Designing a minibinder against a HEPN domain protein

The target was a Cthe-2314-like HEPN domain-containing protein from Bacillota, represented by this sequence: MTLDDFHFMVGQTIMYCQVIEHDVKHIYAAMHVGDFYENLDKIKKWSLGQTVQKLKELDFNSKSHYISANDYNFLKQMTEKRNHWCHQTYQNFLYNKQFLQSKEYADECRKLAHDNGRLLDVCDALEKVRIQAVKDFGRD

The starting design was a helical minibinder of 67 residues: MSEEFEKLSDEELEKAFYAARKALRDYWYEKILNDDDDDDGIFSPEFMKLSKKYTALYAILERRANQ

Predicted complex (target, then binder):
């Protein structure tokens, strides 16, 4: 595996995190009372973790359980993964001249490959939920 | 790679995008998720090819949606 491949995969992983954040916000805005676009504007600066928690509360207080309790646990884990890949990925490169030859780098590559695929699964699942929620609440 | 995808119609591009996502997900489940058996499967040339194709198609779809 090359360093360029690592950079590409980090970028793709961050892209998946942004897709997840977009879809969680849209699901919440669709389900919340009021105008869809006003709801989106009101929450635009919420963190992913804050949005997931608010969506969970909204979803569990309704008859519609669009996202299972298990899937909310995955989303909570994904907020931690997003923080790692967005904010902590390259810190070891700054402080360890031999990081690319280290076991720690190999461990990061394994973590990245696993997180990447899990995040893509979440992207796919949330896309389906977003489409359904938008239709059910008449936002399309 | 990107040039050939730019020539696709919106319908053809959407079909290619979902096919690429399926191929990438299928590869991940078969080769990466079970990597406890083979560390060499992590960023293989095939995985990188599938990942780059998917991202290229996604980028074109997003650009067209924002026009």

The site combined two mostly helical stretches of the target. The binder's second helix lay along one, where its R21 and R25 formed salt bridges with an acidic patch made of target D121, D124 and E127, beside the hydrophobic L120. Its third helix covered the other, from target D5 to V19, and F43 in the binder's connecting loop touched both. All structures and binding effects described here are computational predictions, not measurements. Each candidate was made by mutating the current lead, which at first was the starting design.

With L24A, Y29R and K49E in place, the first candidate was predicted to bind far more weakly than the current lead. Binder L24 had rested against target L120 and binder Y29 had hydrogen-bonded to target D121, while K49 had no stable partner. The candidate could not be placed reliably, so its contacts were unknown. Alanine may have left a hydrophobic gap, but its effect could not be separated from the others.

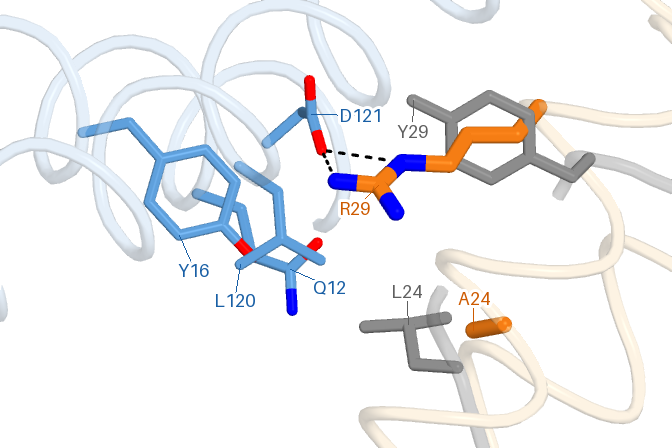
Y29R and L24A are shown with target Q12, Y16, L120 and D121, with old side chains in gray, new ones in orange and target residues in blue. These views use one predicted model apiece and draw its polar contacts as dashes; some don't hold up in repeat predictions, and the text doesn't count them.

Per the model, R21N with L33T probably impaired recognition severely, and no dependable complex emerged. Binder R21 had leaned on target L120 and paired with D124 and E127, whereas binder L33 only grazed target H114. Asparagine is short and neutral, so the loss of those salt bridges was a plausible cause.

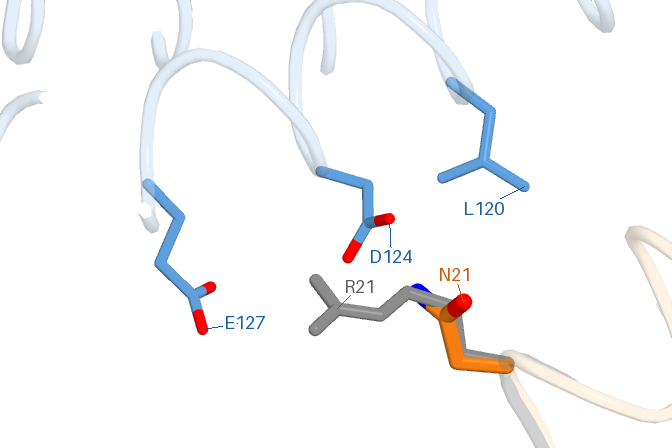
R21N is overlaid on the earlier design's pose, beside target L120, D124 and E127.

The model estimated that D35E with S51T greatly diminished binding. Binder D35 lay in the loop without a lasting contact, but S51 made a backbone hydrogen bond to target Q12. Threonine's extra methyl group might have crowded this close approach, although the candidate's position was too uncertain to tell.

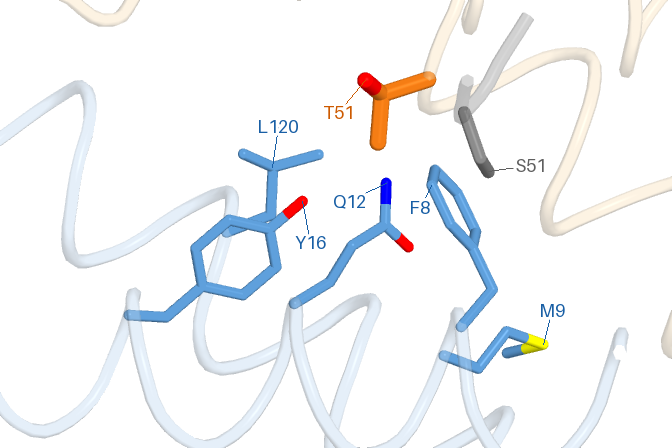
S51T is shown among target F8, M9, Q12, Y16 and L120.

The pair R25N and Y54M stood far below the current lead in predicted binding, with no trustworthy placement. Binder R25 had formed salt bridges with target D121 and D124, and binder Y54 had lain against target Y16 and L120. A positive charge and an aromatic ring were removed together, and either loss could have mattered.

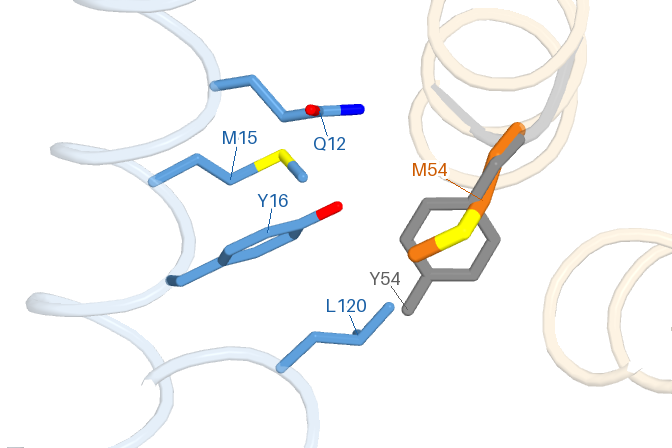
Y54M is overlaid on the earlier design's pose, near target Q12, M15, Y16 and L120.

The calculation flagged D39E with T55K for a loss of affinity. Binder T55 had touched target F8 and hydrogen-bonded to Q12. The candidate sat differently, with its lysine hydrogen-bonding to target N116 and lying against G117 and L120, while position 39, formerly free, brushed target I131. The shift suggested that a long, charged side chain fitted poorly where threonine had been.

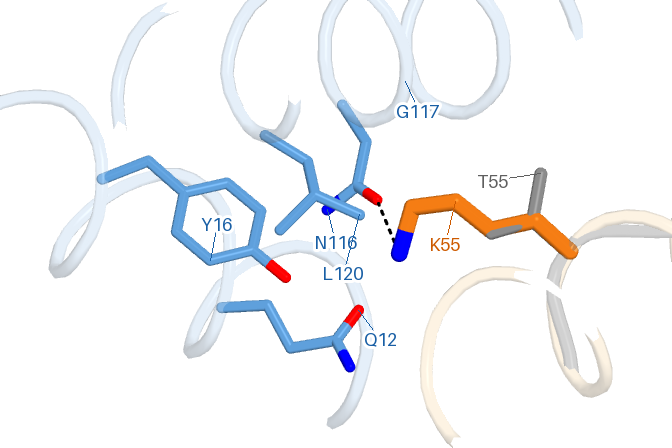
T55K is shown with the old binder overlaid on the new pose, near target Q12, Y16, N116, G117 and L120.

The I32T and F43I candidate was computed to be a much weaker binder than the current lead. Binder F43 had nestled among target M1, M9, C109, L112 and A113, and the smaller isoleucine no longer reached C109 or L112. Threonine at binder position 32 lost target A113, and binder I42 left target R110. A hydrogen bond gained between binder S51 and target Q12 apparently could not offset the thinner hydrophobic packing.

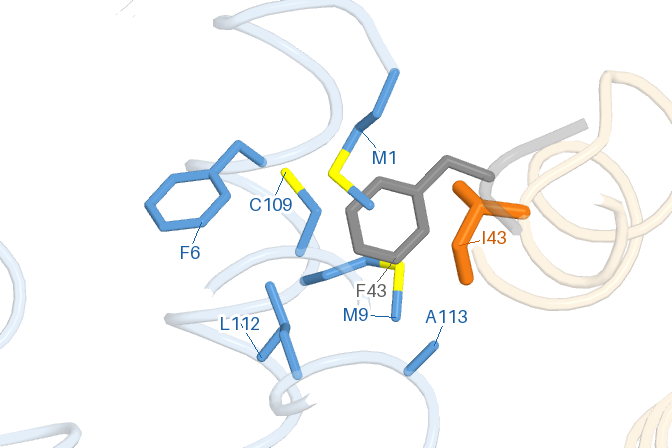
F43I is shown among target M1, F6, M9, C109, L112 and A113.

With R25G and F43L in place, the binder was predicted to fall far short of the current lead, and its position was unresolved. Glycine removed the side chain that had paired with target D121 and D124, and it also tends to destabilize helices. Leucine offered less surface than phenylalanine to the pocket around target M9 and L112. Both may have contributed.

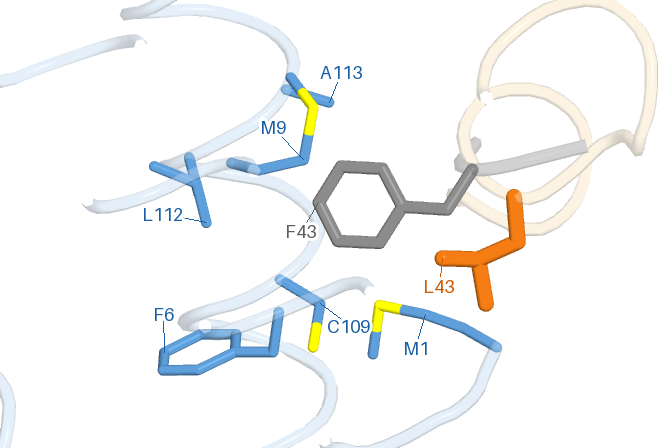
F43L is overlaid on the earlier design's pose, among target M1, F6, M9, C109, L112 and A113.

Per the model, E11A with D39E probably enhanced recognition of the target. Neither binder position held a stable contact before or after, and binder R21 even lost its packing against target L120, so the contacts did not explain the gain. This candidate became the current lead, and both mutations were carried forward.

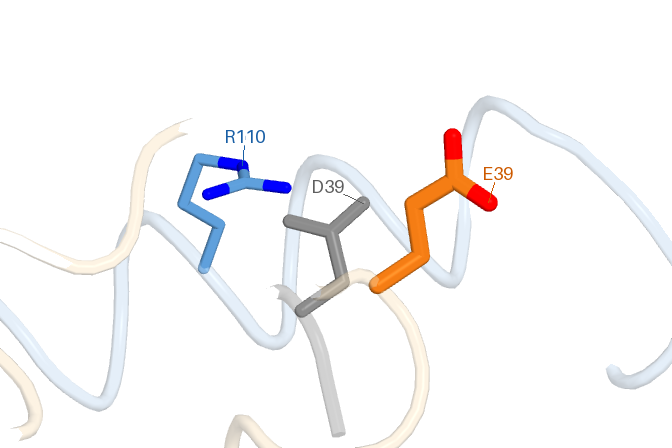
D39E is shown with target R110.

The model estimated that D40Y, I42Y and Y54L together left binding about unchanged. In the binder's loop, Y40 made a glancing new contact with target M1, and Y42 kept target R110 while adding A113. Leucine preserved the contacts of binder Y54 with target Y16 and L120. Elsewhere, binder R21 regained target L120 and binder Y58 reached target Y16, but binder K52 lost its salt bridge to target D5. Gains and losses may have cancelled, and the mutations were not kept.

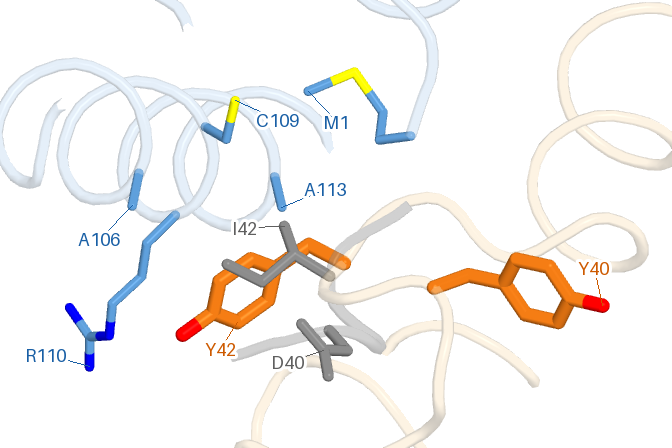
I42Y and D40Y are shown with target M1, A106, C109, R110 and A113.

The set L24I, F43I and T55W ranked far behind the current lead in predicted binding and gave no reliable complex. All three altered contact residues, which had faced target L120, the pocket around M9, and F8 and Q12, respectively. Isoleucine had covered less of that pocket before, and tryptophan may have been too bulky to replace threonine.

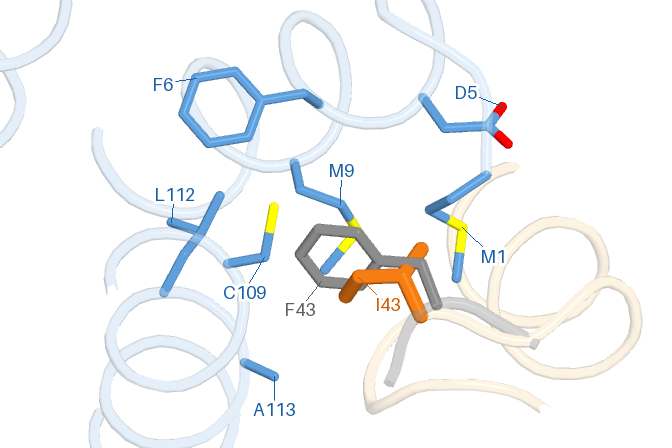
F43I is overlaid on the earlier design's pose, with target residues including M1, M9, C109, L112 and A113.

The calculation flagged Y29H, I42N and K52R for a gain in affinity. Binder H29 preserved the hydrogen bond to target D121, and binder N42 touched target A113 as well as R110. Binder R52 retained lysine's contacts with target D5 and F8 and added a salt bridge to D4, plausibly because arginine's broad charged group can span neighboring carboxylates. Binder R21 and R25 gained packing against target L120 and D121, respectively, while binder M48 lost target F8. No single mutation could be credited, and all three passed into the new current lead.

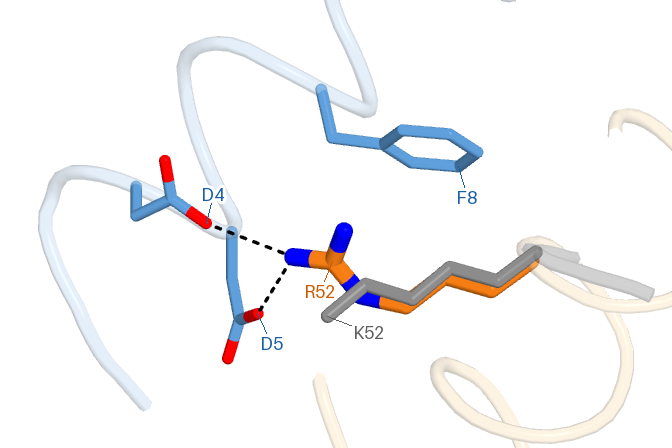
K52R is shown with target D4, D5 and F8.

With D37V and Y58H in place, the binder appeared in the model to match the current lead, which was retained. Binder position 37 had no steady partner in either form. Histidine at 58 kept target M15 but lost V19, while binder I32 picked up target A113. The V19 contact therefore seemed dispensable here.

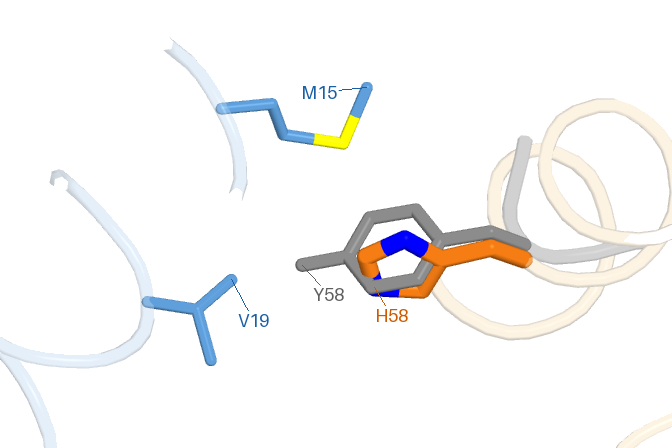
Y58H is shown with target M15 and V19.

Per the model, W28Q, D36L and Y54F together probably impaired recognition greatly. Binder W28 had hydrogen-bonded to the backbone of target A113 and covered H114, G117 and R118. Binder Y54 had met target Y16 and L120, and binder D36 had no regular partner. Without a credible structure for the candidate, the loss could not be traced to particular contacts.

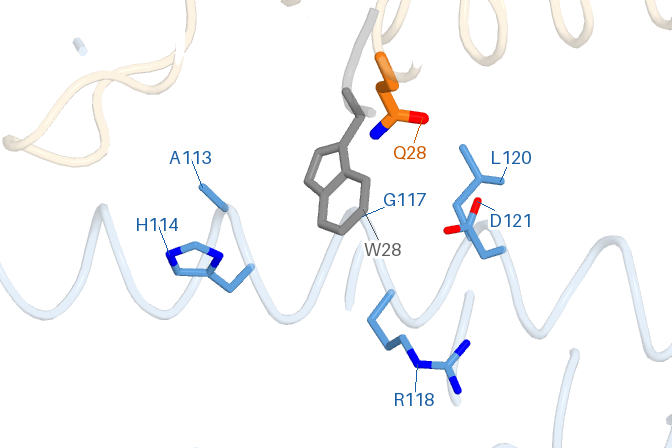
W28Q is shown with target A113, H114, G117, R118, L120 and D121.

The model estimated that W28Q with Y58H made little difference to binding. Glutamine exchanged the tryptophan's contacts for a hydrogen bond to target N116, and histidine again held only target M15. Binder I32 settled against target A113 and binder L33 against target H114 and G117, although binder R21 lost target L120. These aliphatic neighbors may have compensated for the missing ring. The current lead stayed.

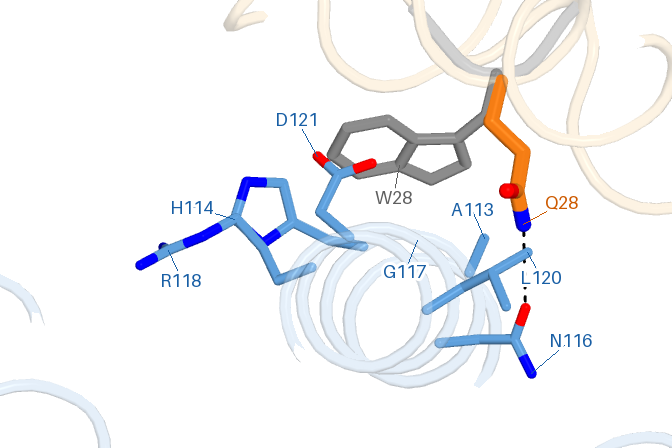
W28Q is shown with target residues including A113, H114, N116 and G117.

The pair W28Q and D36L stood about level with the current lead in predicted binding and was not adopted. Binder Q28 again bonded to target N116, with the same changes at binder I32, L33 and R21, while L36 found no lasting contact. This candidate differed from the earlier W28Q, D36L and Y54F candidate only in retaining Y54, which implicated Y54F in that large predicted loss.

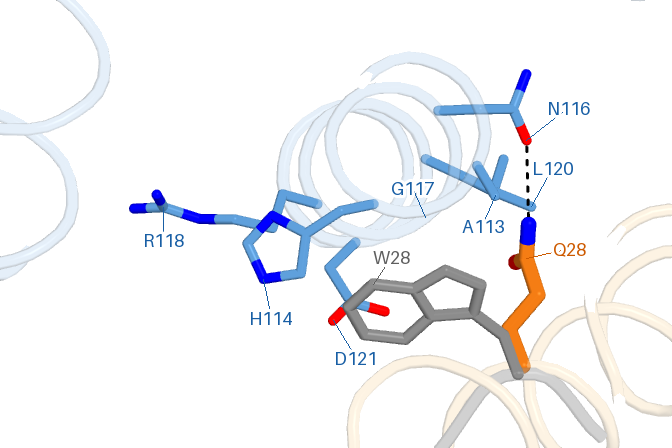
W28Q is shown near target A113, H114, N116, G117 and R118.

The calculation flagged Y18R, I32L and Y58L for a large loss of affinity. Binder Y18 had both packed against and hydrogen-bonded to target E127, and arginine replaced this with a salt bridge. Leucine at 32 lost target H114, leucine at 58 kept target M15 without V19, and binder R21 no longer packed against target D124. The new charge pair seemingly did not repay these scattered losses.

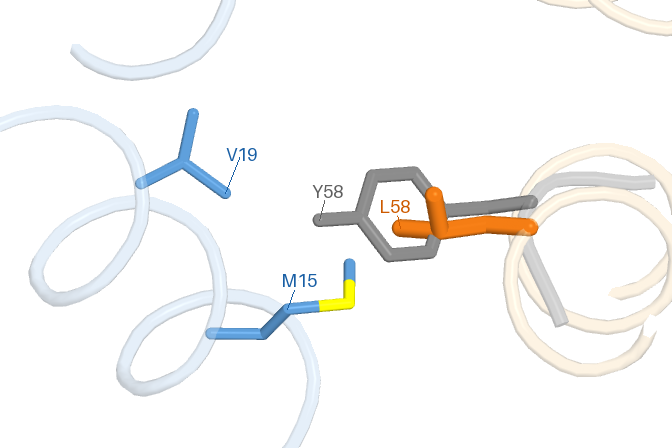
Y58L is shown with target M15 and V19.

The D36L and Y58H candidate was predicted to bind much like the current lead and did not replace it. Binder position 36 remained unengaged, and histidine once more kept target M15 but not V19. New packing of binder I32, F43 and M48 against target A113, D5 and F8, respectively, brought no evident advantage.

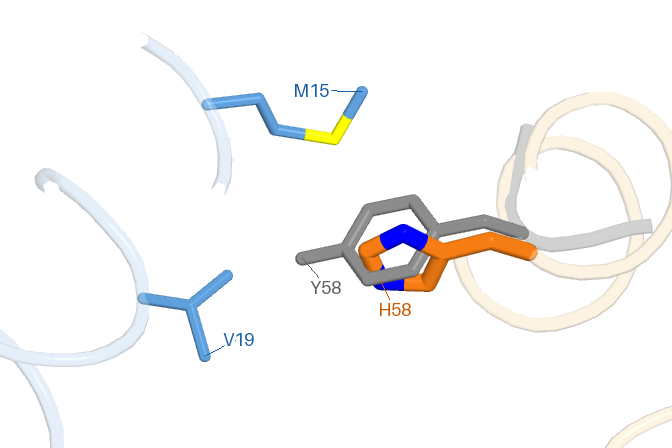
Y58H is shown beside target M15 and V19.

With K31N and Y54F in place, the binder was predicted to underperform the current lead. Binder position 31 had no stable contact either way, and phenylalanine still met target Y16 and L120, but binder Y18 lost its hydrogen bond and packing with target E127. Y54F had again accompanied a decline. The missing hydroxyl alone was an inadequate explanation, however, since leucine had been tolerated there in another combination.

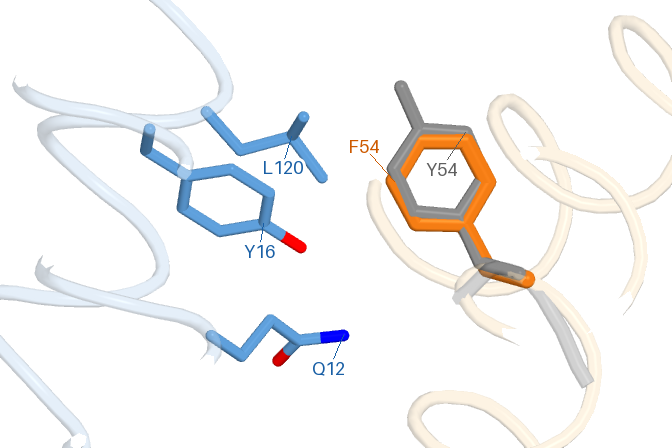
Y54F is shown with target Q12, Y16 and L120.

The best design overall carried E11A, Y29H, D39E, I42N and K52R. Its interface was modelled with confidence, and it was predicted to bind better than the starting design. Its sequence was: MSEEFEKLSDAELEKAFYAARKALRDYWHEKILNDDDDEDGNFSPEFMKLSRKYTALYAILERRANQ

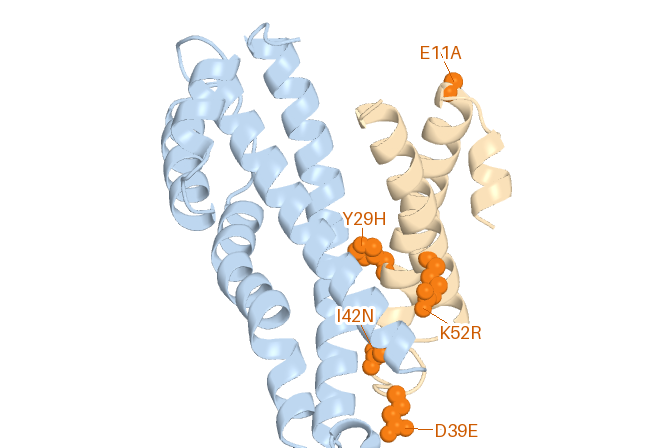
The final complex is shown with the target in pale blue, the binder in pale orange and the side chains that differ from the start as orange spheres.

For this target, the predictions favor a binder that sets positive charges against both acidic patches and hydrophobic side chains between them. Arginines at binder positions 21 and 25 serve target D121, D124 and E127, and arginine at 52 reaches target D4 and D5. Phenylalanine at binder position 43 fills the pocket around target M9 and L112, while leucine at 24 and tyrosine at 54 cover target L120. Hydrogen bonds complete the interface, from tyrosine at 18 to target E127, histidine or tyrosine at 29 to target D121, and threonine at 55 to target Q12.

The predictions leave room for variation in the binder's loop at 36, 37, 39, 40 and 42, and for glutamine at 28 or histidine at 58. They weigh against short neutral residues at 21 and 25, aliphatic replacements for F43, larger side chains at 51 and 55, phenylalanine at 54, and the replacements tried at 24 and 32. Because the mutations came in groups, most of these preferences remain inferences about the individual positions.